# Supplementary Note: Binder Mutations Across a Strand and Helix Surface of a Bacterial Nucleotide-Binding Domain Protein

The most distinctive residue of this site is an arginine held in a strand between a phenylalanine and an isoleucine, a positive charge with greasy neighbours. It belongs to a nucleotide-binding domain containing protein from Alphaproteobacteria, and the binder is a minibinder of 73 residues. All structures and binding effects described here are computed predictions; nothing was measured.

Target sequence: MTRTACAPASTVLSIDVEKAMSGSLIATELVDFVRANQGRAPLVYSSSRPEQVTALQEKYSREAVARKLDSLFADAAKRLFDAGVRRIVVGGGETSGAVVSALGVTSFRIGPEIDSGVPVLVSEDGVKLGMALKSGNFGAIDFFEKALDAISGVSV

Starting binder sequence: DEEEEIERAIEEMRREGYSDLGRLYFSSSFKIILAFIRRLPDGSRRLKIVTIPFRSDSNRRFLRRYFHKLFPQ

In silico complex, binder last:
Amino acid sequence: MTRTACAPASTVLSIDVEKAMSGSLIATELVDFVRANQGRAPLVYSSSRPEQVTALQEKYSREAVARKLDSLFADAAKRLFDAGVRRIVVGGGETSGAVVSALGVTSFRIGPEIDSGVPVLVSEDGVKLGMALKSGNFGAIDFFEKALDAISGVSV
Amino acid sequence: DEEEEIERAIEEMRREGYSDLGRLYFSSSFKIILAFIRRLPDGSRRLKIVTIPFRSDSNRRFLRRYFHKLFPQ
């Protein structure tokens, strides 16, 4: 899971993309961070400064970086779900797809909207899972907190 | 052929009462993810996810445009 809200810097993990591409940063580290910060709305993200993006593009293709990051988030979400996490908020259209695919949940009840076009989703099969999936930029800084609160307010 | 699998999935979902295709998601793990929406008689809505193997990342933009033509947003 990337269970999250827009949180103070102490509850945020920024992914080192170079370490992810080299294999020295793996999904276990994302999982450990989230579990160590349960109750504090931990956020894991991969936003890079422009100069870092340029250096990465000189070494790796844009598609390879995106593929690796989507794989990391999906693997972490699956591990967190298996460990009992039941509220997962994901930003990014391709990342949302990767996460949903990894979780294997295929049927959802559509609940109230958190933002325009972004509803709470509650799984209908297996163990209940509350999700919010947002494409594009996150918009308001507090979107993740609003999403987690909305998911907590829905009877599962 | 991915196009045949997509059309078959659409036909199957329509038989199950899912008449609207929601959001199309692509996964970097080589899967095409289709989202279907069904409105129940009580007004509530359900989302169904169908995953189709995708053999090449190079076709991702092509498939996205293909779905835009079929399911304009």

The arginine is R109 of the target, flanked by F108 and I110. Around this strand lie the target's helical residues, from E63 to S71 and from G93 to S101, with acidic side chains at E63, D70 and E94. The starting binder had no reliably predicted placement on this surface, so its own contacts could not be described. Each mutant below is compared with the current lead, meaning the best design up to that point.

## Binder residue 27 and the C-terminal tail

The first mutant combined S27R, in a loop after the binder's first strand, with F71L, in the C-terminal loop. Neither S27 nor F71 had a dependable modelled contact. Together the mutations were predicted to be advantageous, and both were carried into the current lead. R27 now made slight contact with the target's E94, while L71 had no lasting one. A long, positively charged side chain probably suits the acidic E94 better than a short serine, but the two mutations were not separated.

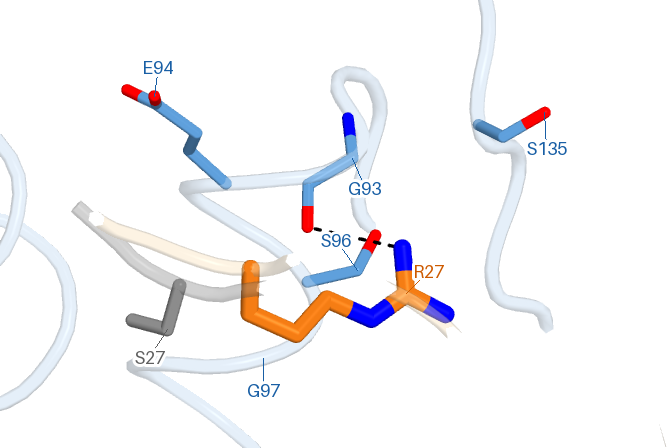
Close-up of S27R near target residues G93, E94, S96, G97 and S135, with the old side chain in gray, the new one in orange and the target's residues in blue. The close-ups each come from a single predicted structure, whose polar contacts are dashed; the discussion ignores those that don't recur across predictions.

## The binder's third strand and the loop beyond it

L47F changed a residue in the middle of the binder's third strand. In the current lead, L47 paired through its backbone with the target's F108, and its side chain lay against F108, I110 and L121. The mutation was predicted to be strongly damaging, and L47 was kept. No reliable placement of the mutant was obtained, so F47 had no contacts to inspect. The bulkier aromatic ring may not have fitted where leucine did.

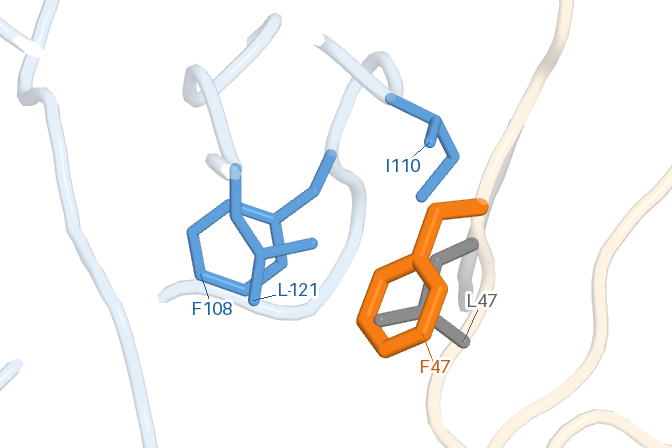
Close-up of L47F near target residues F108, I110 and L121.

R45K lay two positions earlier in the same strand. R45 formed a backbone hydrogen bond with the target's I110 and also rested against that residue. The exchange was predicted to be tolerated, with essentially no change, and the current lead stayed as it was. K45 kept both contacts, as might be expected when one long, positively charged side chain replaces another.

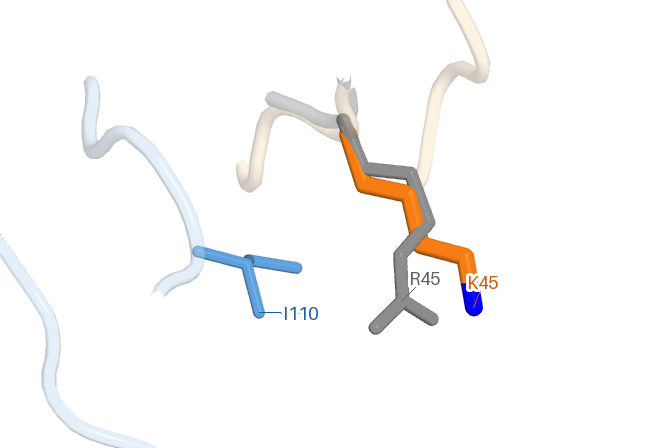
Close-up of R45K near target residue I110.

S44G came next, at the start of this strand, where S44 made no lasting contact with the target. The mutation was predicted to be advantageous, and G44 entered the current lead. The modelled binder shifted. G44 itself only grazed R109, but the binder's L40 now lay against R109 and its D42 formed a salt bridge with it, while R27 formed one with E94. R46 lost its contact with R109. The smaller glycine may have eased this rearrangement, though the contacts do not prove it.

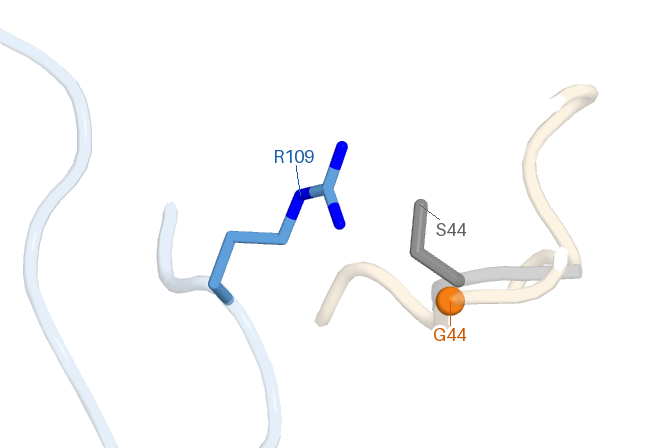
Close-up of S44G near target residue R109.

K48I replaced a charged residue further along the strand. K48 had made only light contact with the target's T106 and S107. This mutant was predicted to be strongly damaging, so K48 remained. I48 did rest against S107, but the placement moved and the salt bridge between R27 and E94 disappeared. A greasy side chain is probably a poorer partner than a charged one beside the polar S107.

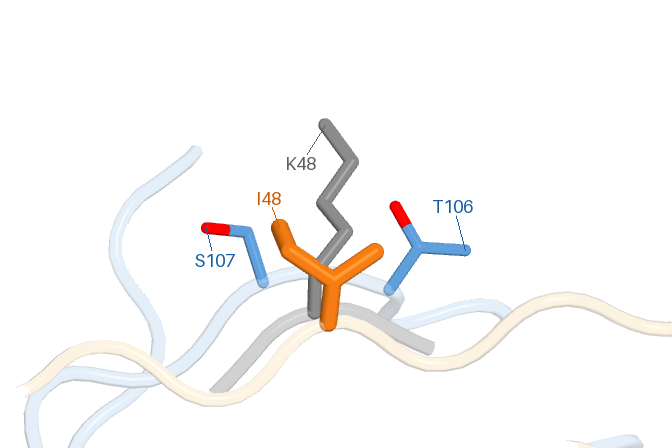
Close-up of K48I near target residues T106 and S107.

I49F altered the neighbouring residue. I49 touched V100, T106 and F108 of the target and paired with T106 through its backbone. The larger side chain was predicted to be tolerated, ranking level with the current lead, which kept I49. F49 preserved all of those contacts and added L133, and K48 gained contact with T106. Against this, F26 lost G97, L47 lost its side-chain contact with F108, and R27 lost its salt bridge with E94. Both side chains are hydrophobic, which probably explains why the position accepted either.

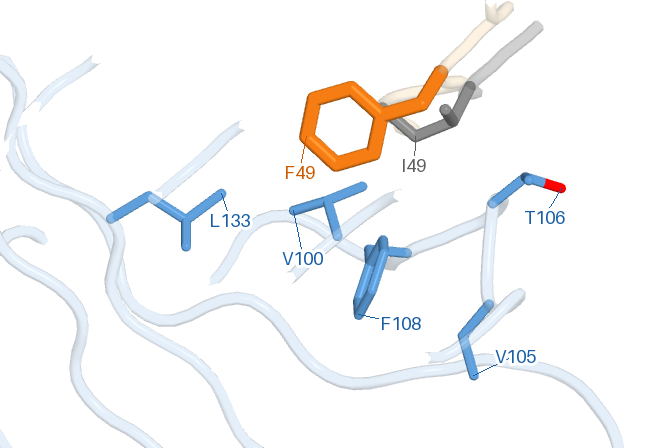
Close-up of I49F near target residues V100, V105, T106, F108 and L133.

F54Y fell in the loop beyond the strand, where F54 had no lasting contact with the target. It was predicted to be tolerated, with no meaningful difference, and F54 was retained. Y54 also stayed clear of the target. The placement nevertheless shifted: F26 reached E94, R64 formed a salt bridge with E94, and L71 met I110. These extra contacts brought no predicted gain, and the contacts alone do not explain why.

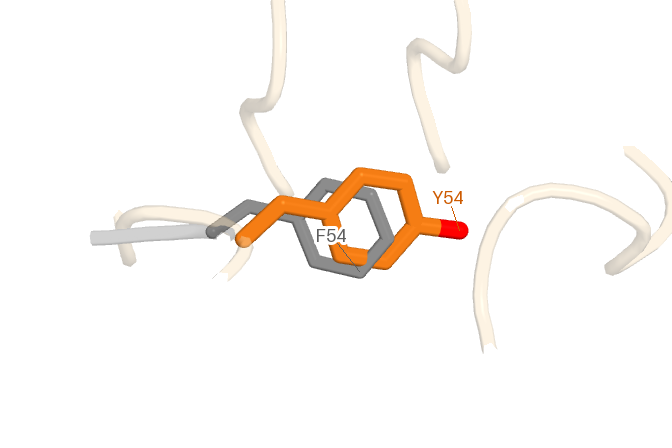
Close-up of F54Y, with no target residue close enough to be drawn.

## The binder's first strand and the loop that follows

F26D replaced an aromatic residue at the end of the binder's first strand with an acid. In the current lead, F26 lay against the target's G97 and A98. The mutation was predicted to be advantageous, and D26 joined the current lead. D26 kept G97 and A98, and added both contact and a hydrogen bond with S101. Nearby, R27 came to rest against R67, and S28 against D70 and S71, while K31 lost its hydrogen bond to S101. The likely benefit is that aspartate can hydrogen-bond with a serine, which a phenylalanine side chain cannot do.

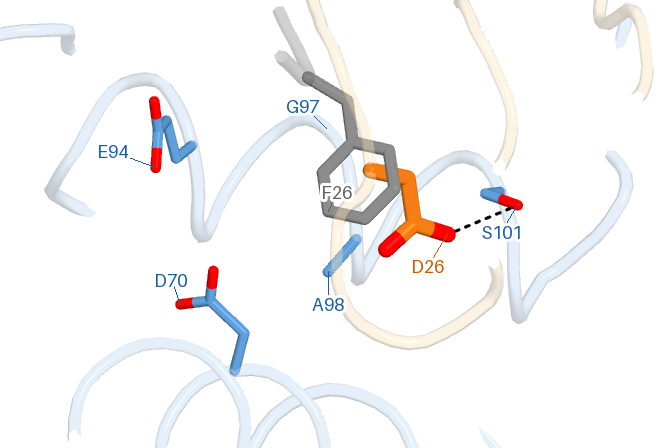
Close-up of F26D near target residues D70, E94, G97, A98 and S101.

R27Q returned to the first position described. R27 now touched A66, R67 and E94 of the target and formed a salt bridge with E94. Losing the charge was predicted to be tolerated, leaving the ranking about level, and R27 was kept. Q27 still rested against R67 and formed a hydrogen bond with E94. A polar side chain able to reach E94 may therefore be enough here, with a full positive charge not strictly required.

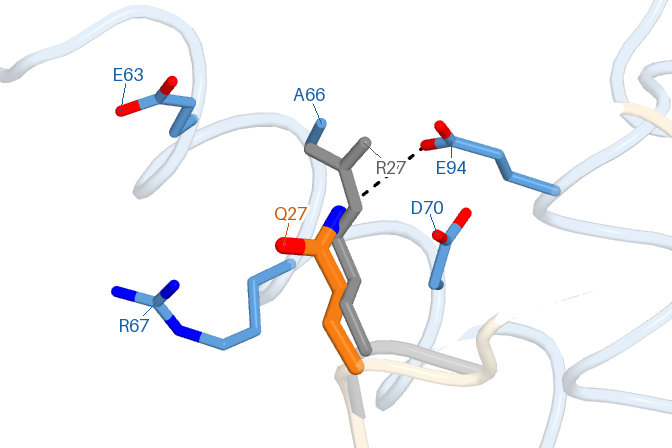
Close-up of R27Q near target residues E63, A66, R67, D70 and E94.

## The binder's second and third strands

The next mutant paired I37F, in the second strand, with R46K, in the third. I37 lay against the target's I110, whereas R46 rested against E124 and formed a salt bridge with it. The pair was predicted to be damaging, and neither mutation was carried forward. F37 still met I110, and K46 kept the salt bridge but lost the broader contact with E124. F30 also gained contact with R67. The lost contact at E124 might have contributed, but the two mutations came together and neither can be blamed alone.

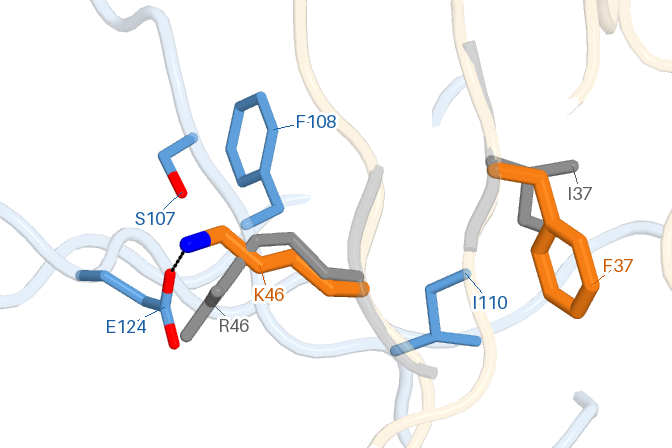
Close-up of I37F and R46K near target residues S107, F108, I110 and E124.

K31R and I33L were then made together in the second strand. K31 only brushed the target's S101, and I33 lay against G97. This pair was predicted to be advantageous, and both mutations passed into the current lead. R31 still made only light contact with S101, while L33 now rested against V100 and S101, and L24 took up contact with G97. Leucine's contact with the hydrophobic V100 is a plausible source of the gain, although the share owed to each mutation is unknown.

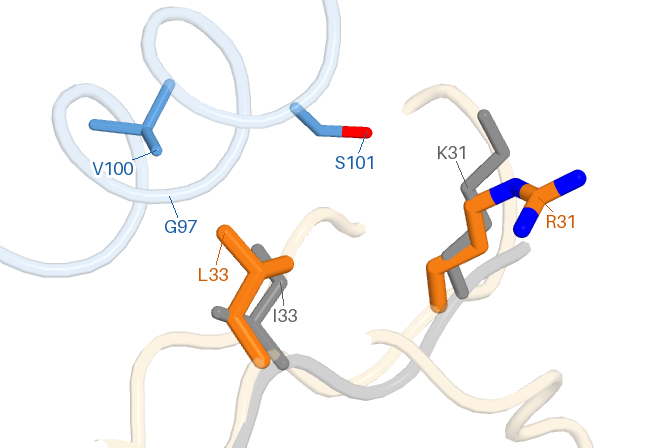
Close-up of K31R and I33L near target residues G97, V100 and S101.

## Binder residues 26 and 48 revisited

D26E lengthened the acid at position 26 while keeping its charge. D26 touched G97, A98 and S101 of the target and hydrogen-bonded with S101. The mutation was predicted to be damaging, and D26 stayed. E26 kept G97 and A98 but lost S101, and its negative charge came close to that of the target's D70. R27 also lost its contacts with A66 and R67 and its salt bridge with D70, while L33 gained G97. The longer acid was probably less suitable because it placed like charges near each other.

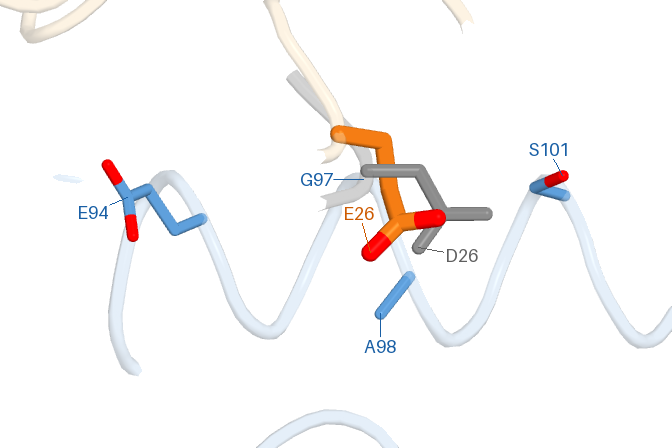
Close-up of D26E near target residues E94, G97, A98 and S101.

K48R exchanged one positively charged residue for another in the third strand, where K48 rested against the target's S107. It was predicted to be tolerated, roughly equal to the current lead, which kept K48. R48 held the same contact, and F67 gained one with L133. The shared positive charge and similar length probably account for the small effect.

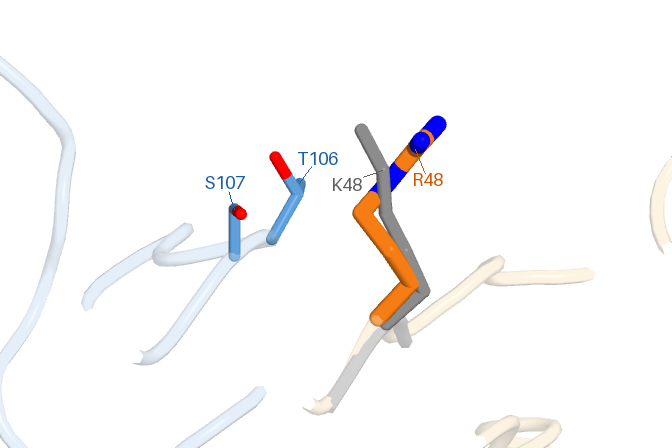
Close-up of K48R near target residues T106 and S107.

## Strand residues 24 and 37, and the chain ends

L24W and I37L were combined next. L24, in the first strand, lay against the target's G97, and I37, in the second, against I110. The pair was predicted to be tolerated, with no clear change, and neither mutation was adopted. W24 kept G97 and reached L133, while L37 made only slight contact with I110. R27 gained a salt bridge with E63 but lost A66 and its bridge with D70; R31 hydrogen-bonded to the backbone of S101, Y66 met E94, and D26 lost G97. All of the side chains exchanged are hydrophobic, which may explain the limited effect, though opposing effects could also have cancelled.

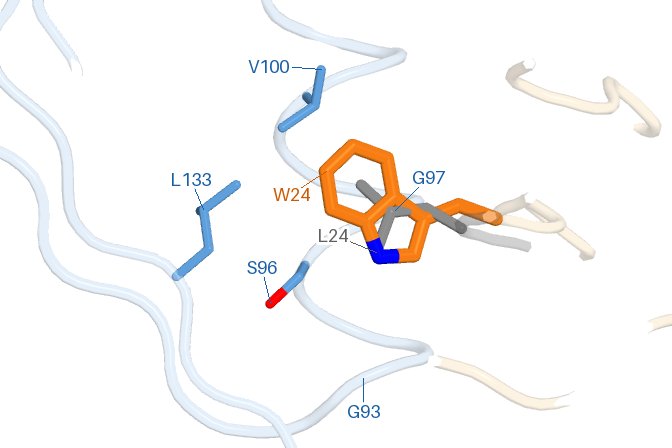
Close-up of L24W near target residues G93, S96, G97, V100 and L133.

P72A changed the C-terminal loop, where P72 had no lasting contact with the target. It was predicted to be tolerated, about even with the current lead, and P72 remained. A72 came only into slight contact with G117. So small a contact would not be expected to matter much.

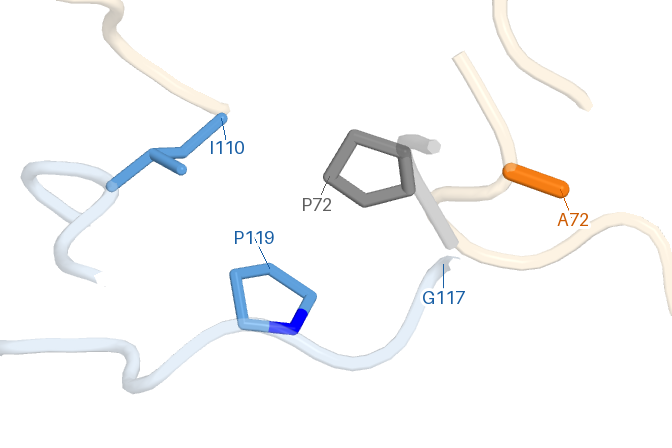
Close-up of P72A near target residues I110, G117 and P119.

E3R reversed a charge in the binder's first helix, at a residue with no lasting target contact. This too was predicted to be tolerated, without appreciable change, and E3 was kept. R3 also stayed away from the target, which fits the weak effect. R27 nevertheless lost its contact with A66 and its salt bridge with D70.

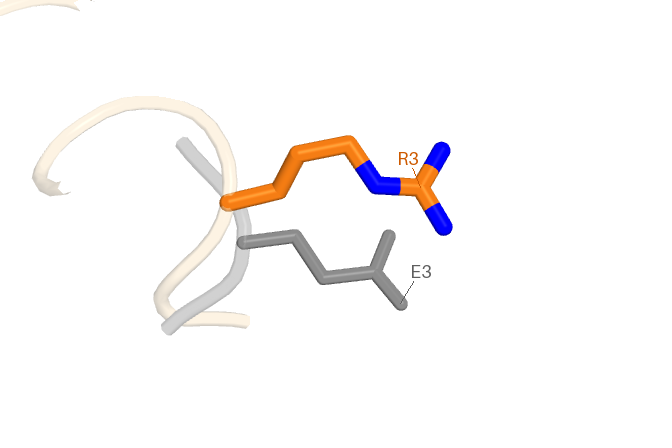
Close-up of E3R, with no target residue close enough to be drawn.

## The overall best design and what this surface asks for

The best design overall was the lead established by K31R and I33L. It carried S27R, F71L, S44G, F26D, K31R and I33L, and was predicted to be strongly advantageous relative to the starting binder, with a confidently modelled interface.

Final binder sequence: DEEEEIERAIEEMRREGYSDLGRLYDRSSFRILLAFIRRLPDGGRRLKIVTIPFRSDSNRRFLRRYFHKLLPQ

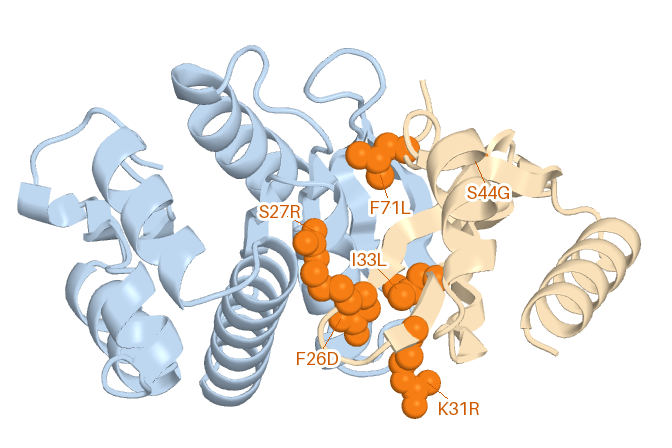
The whole final complex, with the target in pale blue, the binder in pale orange and the side chains that differ from the start as orange spheres.

The predictions favor a binder whose third strand pairs with the target strand from T106 to I110. Binder positions 45, 47 and 49 carry that pairing. Position 47 wants leucine, set against F108, I110 and L121, and phenylalanine is best avoided there. Position 49 accepts isoleucine or phenylalanine. Positions 45 and 48 accept lysine or arginine, and isoleucine is disfavored at 48.

R109 is met by L40 and by the acidic D42, neither of which was varied. Glycine is favored over serine at position 44. At position 46, arginine both touches and bridges E124; lysine there is suspect, but was tested only alongside I37F. That leaves phenylalanine at 37 equally unresolved, while leucine at 37 was tolerated together with L24W.

Near the target's helices, position 26 wants the short acid aspartate, which can reach S101. Phenylalanine was less favored, and glutamate risks crowding D70 with like charge. Position 27 wants a polar side chain that can engage E94, and either arginine or glutamine serves. Leucine at 33, against V100 and S101, is favored, but only as part of a pair with K31R; leucine at 71 likewise rests on a pair with S27R. Positions 3, 54 and 72 have little direct role, so the single changes tried there offer little to gain.